Q: Which surface of the target does this binder cover? The target is a hydrogenase maturation protease from Sulfolobaceae, and the design is an 86-residue minibinder.

Target: MAIKIIGMGNRLYGDDAIGSLVASCIGGLDAEANGFQALAFIEKGDIVFFIDAMIMDEEFNLFKINVEKAEETEISDPHRLSPIQVVSLAKKAGNVPKEAYILAIKPERIDWPGVSNEAIERVKKLFQKYNDFLASYGIIINIDELLKCVKEKSNTPWI

Starting binder: MEEILEAAKAFLRRLFKETDDIKEILGRTYNLMQELKKIGAKLSGEEREEFIRVYEEINRSFSNRFMRLLARLLGVKGAENLPSDD

Computed backbone of the complex, before any changes:
């Protein structure tokens, strides 16, 4: 059993990059847009924290994935998997996680490269709110260092 | 750029013919994509923009092939309408 952090997103489309960038800054796996590399990273019994942009009413949230009910009968877009689809594939491959969570950030814009100031502020608020919960799993985040890293990576073409 | 694209596609064709091992395929594809990023990091301007498009096309080729593999090995649905990647 290990604690695994996985960021998902496409660095070409504004705030959709937020999960990819955050994971890169805290030592998690950057699974990029398609997410398939997460299948080599997740092992049976792991506790997994996904970081992903989600269109939702709240500016940020923490969701627990119901691993037992995470079933996708069809994947129509293999170029941008969701955390639930990744968990479903991991289960089919025999590497079911024990627990899985989504650290979700509402995107402000999904357009050209570079994350918005709004998305960065939402990252700050997310980790401030869930600091104690994450610490109970041994995940310790220096928020100021994280925000600096995300801003720097957002402005430096990966490519 | 066309040379890089065709070489990467040939690599993917060979990889998926050589093995059905999901972990091996993911590992060797990861190494390919990391080498491509090193090439892209040395480019600038219009050359970098063109390379990004090539990188994304290679990634799509991988994803299409990988979905067909998952359909065959694990019964995952959704692969039947994906484009052929010759």
């Amino acid at each position: 059993m290990a604690i695994k952090i996985i960021g998902m997103g496409n660095r070409l489309y504004g705030d959709d990059a937020i999960g990819s960038l955050v994971a890169s800054c805290i030592g998690g796996l950057d699974a990029e847009a398609n997410g398939f590399q997460a299948l080599a990273f997740i092992e049976k019994g792991d506790i997994v924290f996904f970081i992903d942009a989600m269109i939702m009413d709240e500016e940020f949230n923490l969701f627990k994935i119901n691993v037992e009910k995470a079933e996708e009968t069809e994947i129509s877009d293999p170029h941008r998997l969701s955390p639930i689809q990744v968990v479903s594939l991991a289960k089919k491959a025999g590497n079911v996680p024990k627990e899985a969570y989504i650290l979700a950030i509402k995107p402000e814009r999904i357009d050209w490269p570079g994350v918005s100031n709004e998305a960065i502020e939402r990252v700050k608020k997310l980790f401030q709110k869930y600091n104690d919960f994450l610490a109970s799993y041994g995940i310790i985040i220096n928020i100021d260092e994280l925000l600096k890293c995300v801003k720097e990576k957002s402005n430096t073409p990966w490519i | 750029m066309e040379e890089i694209l065709e070489a990467a596609k040939a690599f993917l064709r060979r990889l998926f013919k050589e093995t059905d091992d999901i972990k091996e395929i993911l590992g060797r594809t990861y190494n390919l994509m990391q080498e491509l990023k090193k090439i892209g990091a040395k480019l600038s301007g219009e050359e970098r923009e063109e390379f990004i498009r090539v990188y994304e096309e290679i990634n799509r080729s991988f994803s299409n092939r990988f979905m067909r593999l998952l359909a065959r090995l694990l019964g995952v649905k959704g692969a039947e309408n994906l484009p052929s990647d010759d």

A: The binder's second and third helices and tail loop cover a largely hydrophobic patch around target Phe36, Leu39 and Leu89, along with target loops carrying Glu32, Asn34, Pro78, His79 and Trp158. All structures and shifts in binding described here are computed, and none is confirmed by measurement.

Q: In round one, I'm tempted to drop p.Ser63Met. Would I miss a better binder?

A: No, predicted binding declines. In helix 3, binder Ser63 hydrogen-bonds to target Asn34 and touches Pro78. Methionine gives up that bond and lies against target Phe36, Pro78 and His79. Binder Arg60 and Asn64 both lose hold of target His79, which may contribute to the decline. The starting design remains the current lead.

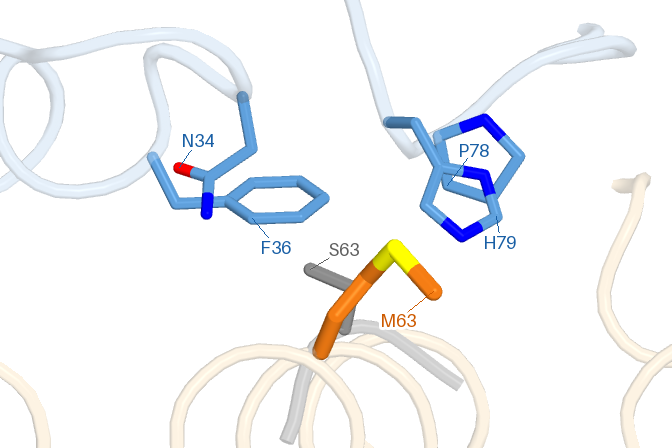
The p.Ser63Met site, with the old side chain gray, the new one orange, and target Asn34, Phe36, Pro78 and His79 blue. These views use one predicted model apiece and draw its polar contacts as dashes; some don't hold up in repeat predictions, and the text doesn't count them.

Q: Should the combination of p.Lys37Val, p.Arg48Leu, p.Lys77Gln and p.Leu82Met be avoided?

A: Yes, predicted binding drops sharply. The original residues provide, respectively, a salt bridge to target Glu32, a hydrogen bond to the Ile159 backbone, and contacts with Glu74 and Pro78. The variant cannot be placed reliably on the target, so its contacts are unknown and no single change takes the blame.

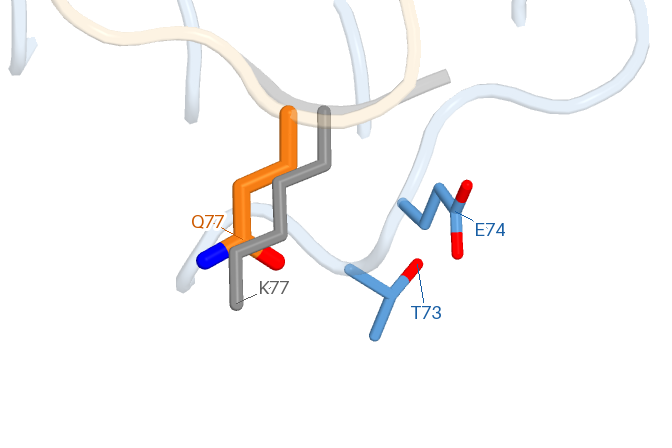
The p.Lys77Gln site with target Thr73 and Glu74.

Q: Do p.Tyr30Arg, p.Arg60Tyr, p.Leu74Tyr and p.Ala79Pro together gain affinity?

A: Yes, predicted affinity improves, and this becomes the current lead. Binder position 30, in helix 2, leaves target Gln37 to hydrogen-bond with the Asp30 backbone and rest on Phe41. In the binder's loop, Pro79 adds contacts with target Ser76 and Pro78. The new tyrosines keep their predecessors' target partners: His79 for position 60, Lys92 and Ala93 for position 74. The added contacts plausibly help, but the credit belongs to the set.

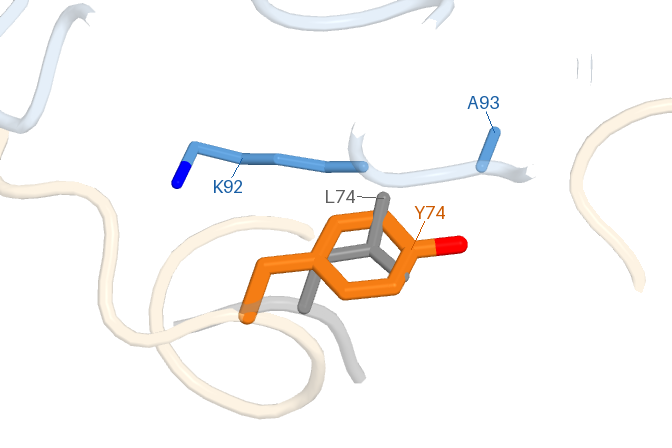
The p.Leu74Tyr site with target Lys92 and Ala93.

Q: How would you sort p.Ser63Ala with p.Tyr74Leu: stronger, weaker or no change?

A: Weaker, by prediction. Alanine has no hydroxyl to bond with target Asn34, and leucine reaches target Lys92 but no longer Ala93. Binder Arg30 also loses its bond to the target backbone. Any of these losses could matter.

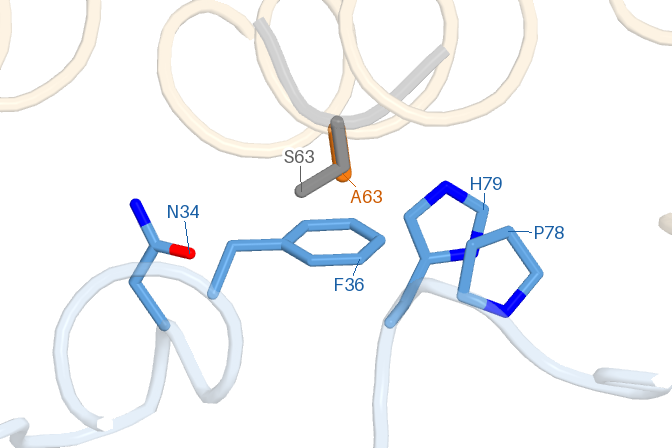
The p.Ser63Ala site with target Asn34, Phe36, Pro78 and His79.

Q: Following p.Ile52Val, how does the binder compare with the current lead?

A: It is predicted to bind comparably. Both side chains touch target Leu12 and Trp158 from helix 3, so isoleucine's extra carbon seems to add little. The current lead keeps Ile52.

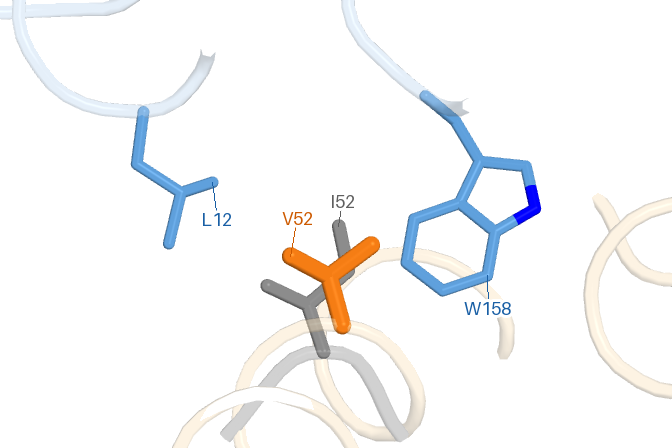
The p.Ile52Val site with target Leu12 and Trp158.

Q: Would dropping p.Arg30Phe with p.Lys37His mean missing a better binder?

A: No, drop the pair; modelled binding declines. Phenylalanine cannot donate arginine's hydrogen bond to target Asp30, and sits against Gln37 instead. Histidine still reaches target Glu32, but a hydrogen bond replaces the salt bridge. This acidic stretch may prefer long, positive side chains.

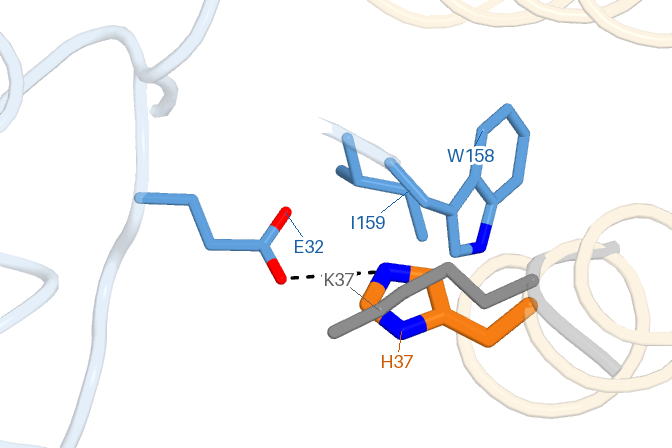
The p.Lys37His site with target Glu32, Trp158 and Ile159.

Q: Should p.Lys23Arg with p.Phe62Tyr be avoided in round seven?

A: Yes, predicted binding falls steeply. Binder position 23 only grazes the target with either residue. At position 62, in helix 3, tyrosine gains a hydrogen bond to target Gln37 but loses the ring contact with Phe36, while binder Arg30 loses its bond to target Asp30. That looks like a poor trade, though neither change is isolated.

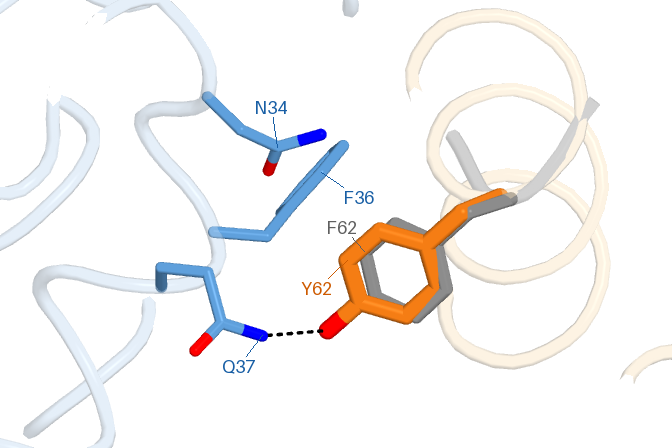
The p.Phe62Tyr site with target Asn34, Phe36 and Gln37.

Q: Is p.Arg30Thr with p.Val76Trp a gain in affinity?

A: No, it greatly reduces predicted affinity. The loop tryptophan keeps target Ile75 and Lys92 and adds Leu89. The short threonine, however, bonds to target Gln37 in place of Asp30, and binder Leu26 loses target Gln37 and Leu39. Loosening helix 2 may outweigh anything the loop gains.

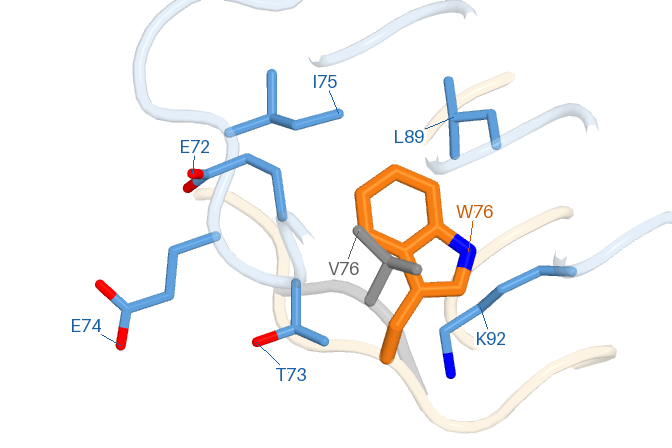
The p.Val76Trp site with target residues including Ile75, Leu89 and Lys92.

Q: Which bin does p.Phe66Tyr belong in: stronger, weaker or no change?

A: Much weaker, as modelled. Binder Phe66, in helix 3, lies against target Phe36 and Leu39, whereas tyrosine retains only Phe36. The sole difference is a hydroxyl, which is probably costly to bury in this greasy patch without a hydrogen-bond partner.

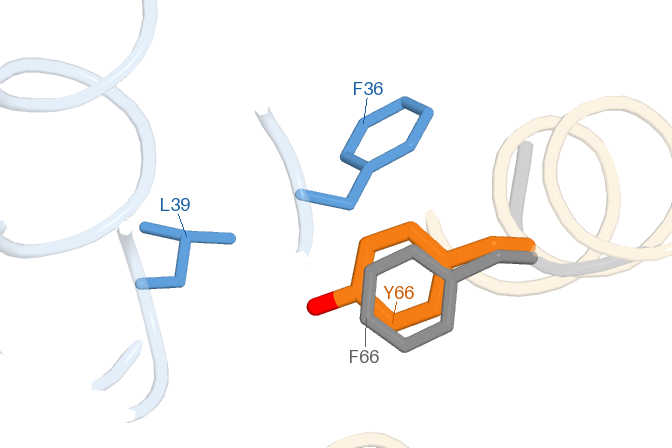
The p.Phe66Tyr site with target Phe36 and Leu39.

Q: After p.Asn59Gln and p.Phe62Tyr, how does binding compare with the current lead?

A: It is predicted to be worse. The longer glutamine loses asparagine's hydrogen bond to target Asn34 and merely brushes Ala33. Binder Leu26 loses target Gln37 and Leu39, and Tyr62 again misses target Phe36. That repetition suggests phenylalanine suits the position better, although both rounds include a second change.

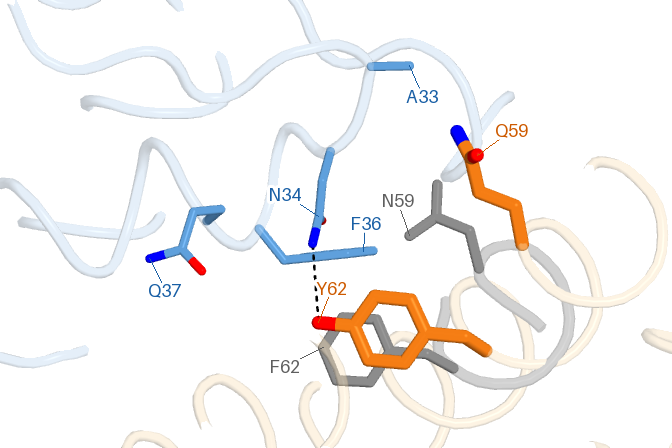
The p.Phe62Tyr and p.Asn59Gln sites with target Ala33, Asn34, Phe36 and Gln37.

Q: If I drop the set p.Asn59Leu, p.Phe62Thr, p.Ser63Ile and p.Val76Tyr, do I miss a better binder?

A: No, predicted binding is about the same, so the current lead stands. Binder positions 59 and 63 lose their hydrogen bonds to target Asn34, and threonine leaves Phe36. In return, isoleucine touches target Asn34, Phe36, Pro78 and His79, while tyrosine bonds to target Ser88 and the Glu72 backbone. The gains and losses appear to cancel.

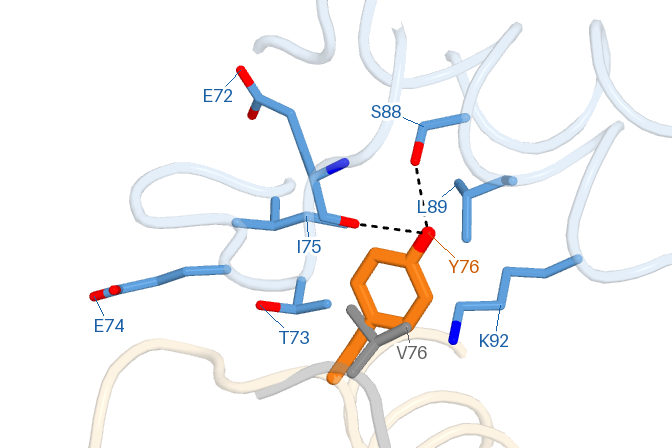
The p.Val76Tyr site with target residues including Glu72, Ile75, Ser88 and Lys92.

Q: Should I avoid combining p.Leu26Phe, p.Tyr55Val, p.Tyr60Thr and p.Met67Val?

A: Yes, computed binding drops a long way. In helix 2, phenylalanine loses target Leu39 and the backbone hydrogen bond to Gln37. In helix 3, Val55 keeps target Trp158 but cannot bond to Glu32. Binder Thr60 gains a bond to target His79, and Val67 adds target Phe36, apparently without making up the difference.

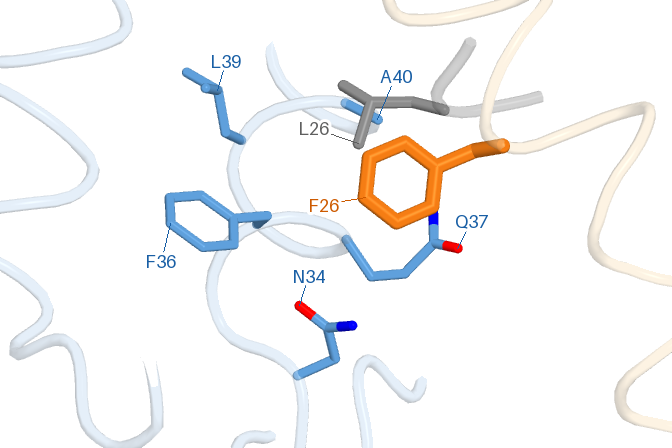
The p.Leu26Phe site with target residues including Phe36, Gln37, Leu39 and Ala40.

Q: Is p.Ser63Met a gain-of-affinity change when made on the current lead?

A: Yes, predicted affinity improves, and it is carried forward. Methionine exchanges serine's hydrogen bond for a broader fit against target Asn34, Phe36 and His79. Unlike in round one, binder positions 60 and 64 keep their hold on target His79. Having tyrosine at position 60 may explain the reversal, but the two backgrounds differ at four positions.

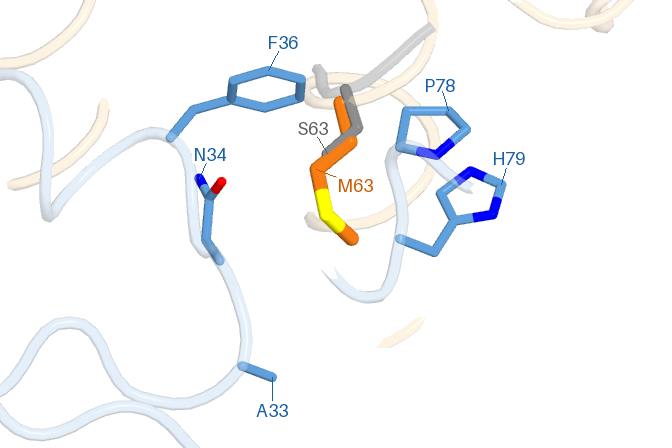
The p.Ser63Met site with target residues including Asn34, Phe36 and His79.

Q: Where does p.Lys17Ala with p.Met63Gln fall: stronger, weaker or no change?

A: No appreciable change is predicted, and neither is kept. Binder position 17, in helix 1, has no stable target contact either way. Glutamine covers the same residues as methionine and adds hydrogen bonds to target Asn34 and the Ala33 backbone. These may only repay the cost of stripping water from its amide.

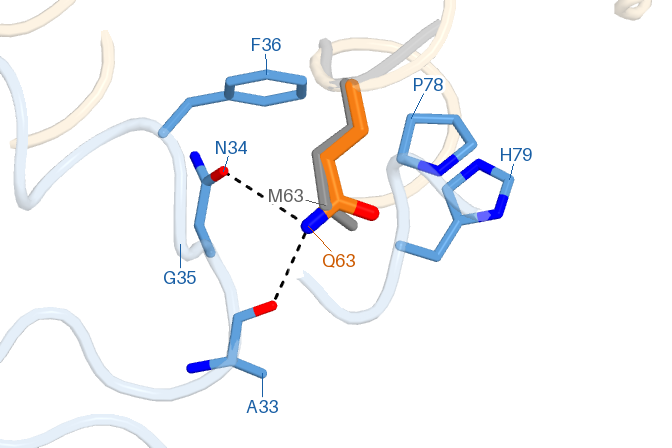
The p.Met63Gln site with target residues including Ala33, Asn34, Phe36 and His79.

Q: Following p.Leu32Tyr and p.Asn64Tyr, how does the binder compare?

A: It is predicted to bind better and becomes the current lead. In helix 3, Tyr64 preserves the hydrogen bond to target His79 and also presses against that residue. Binder Phe62 regains target Phe36, Met63 reaches target Pro78, and Lys23 bonds to the target's Ile42 backbone. Binder position 32 makes no lasting target contact, so Tyr64 is the likelier contributor, though an indirect effect remains possible.

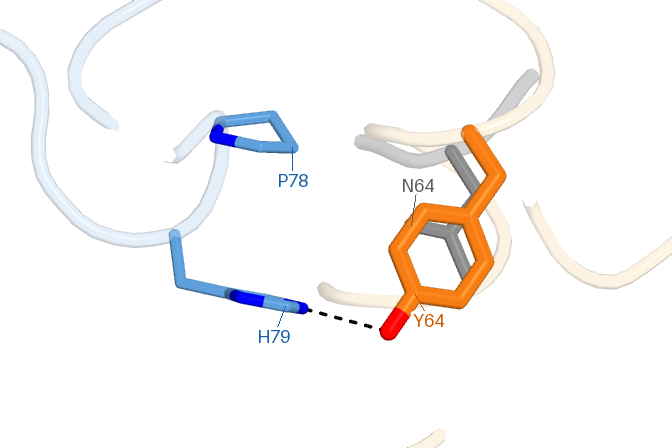
The p.Asn64Tyr site with target Pro78 and His79.

Q: Would leaving out p.Met63Glu with p.Tyr74Gln cost me a better binder?

A: No, expected binding declines severely. Glutamate bonds to target His79 but loses Pro78 and puts a charge beside Phe36. Binder Gln74 gains a backbone hydrogen bond to target Lys92 but loses Ala93. Since neutral glutamine is tolerated at position 63, burying a charge is a plausible cause, as is losing the ring at position 74.

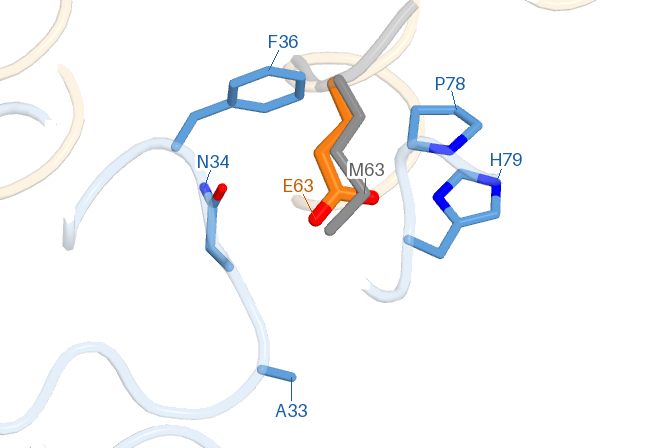
The p.Met63Glu site with target residues including Asn34, Phe36, Pro78 and His79.

Q: Should p.Ile52Val with p.Tyr74Phe be avoided?

A: Not necessarily; the pair is predicted to be neutral, and the current lead stays. Valine keeps target Leu12 while losing Trp158. Phenylalanine touches target Lys92 and Ala93 just as tyrosine does, suggesting that the hydroxyl is dispensable here.

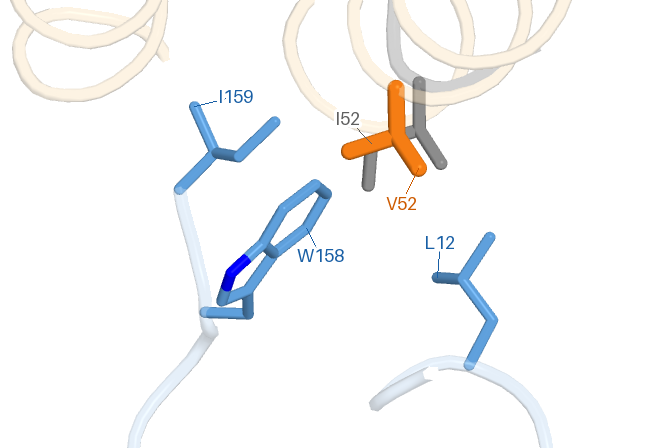
The p.Ile52Val site with target Leu12, Trp158 and Ile159.

Q: Which design comes out best overall?

A: The one from round fifteen, predicted to bind far better than the start, with a confidently modelled interface. It carries p.Tyr30Arg, p.Leu32Tyr, p.Arg60Tyr, p.Ser63Met, p.Asn64Tyr, p.Leu74Tyr and p.Ala79Pro.

Final binder: MEEILEAAKAFLRRLFKETDDIKEILGRTRNYMQELKKIGAKLSGEEREEFIRVYEEINYSFMYRFMRLLARLYGVKGPENLPSDD

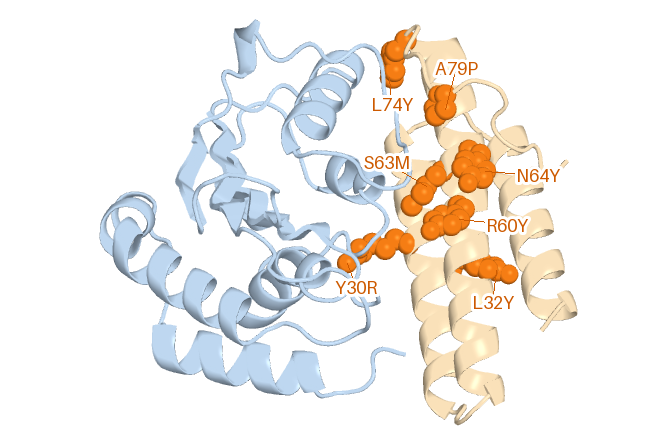
The final complex, with the target pale blue, the binder pale orange, and side chains that differ from the start as orange spheres.

Q: What does this target want from a binder?

A: The predictions favor a nonpolar centre, with binder Leu26, Phe62, Phe66, Met67 and Leu70 around target Phe36. Beside target His79, they favor tyrosines at binder positions 60 and 64 and a long, uncharged residue at 63, although methionine there helps only after round three's changes.

Toward the edges, they favor binder Arg30 and Lys37 facing the target's Asp30 backbone and Glu32, an aromatic ring at binder position 74 against target Lys92 and Ala93, and binder Pro79 against target Ser76 and Pro78. Most of these preferences rest on grouped changes. Binder position 52 accepts isoleucine or valine.

The predictions argue against tyrosine at binder position 66 and, less certainly, against tyrosine at 62, glutamate at 63, and changes that pull Leu26 off the target. An added hydrogen bond is no assurance of better predicted binding, especially when it displaces nonpolar contact.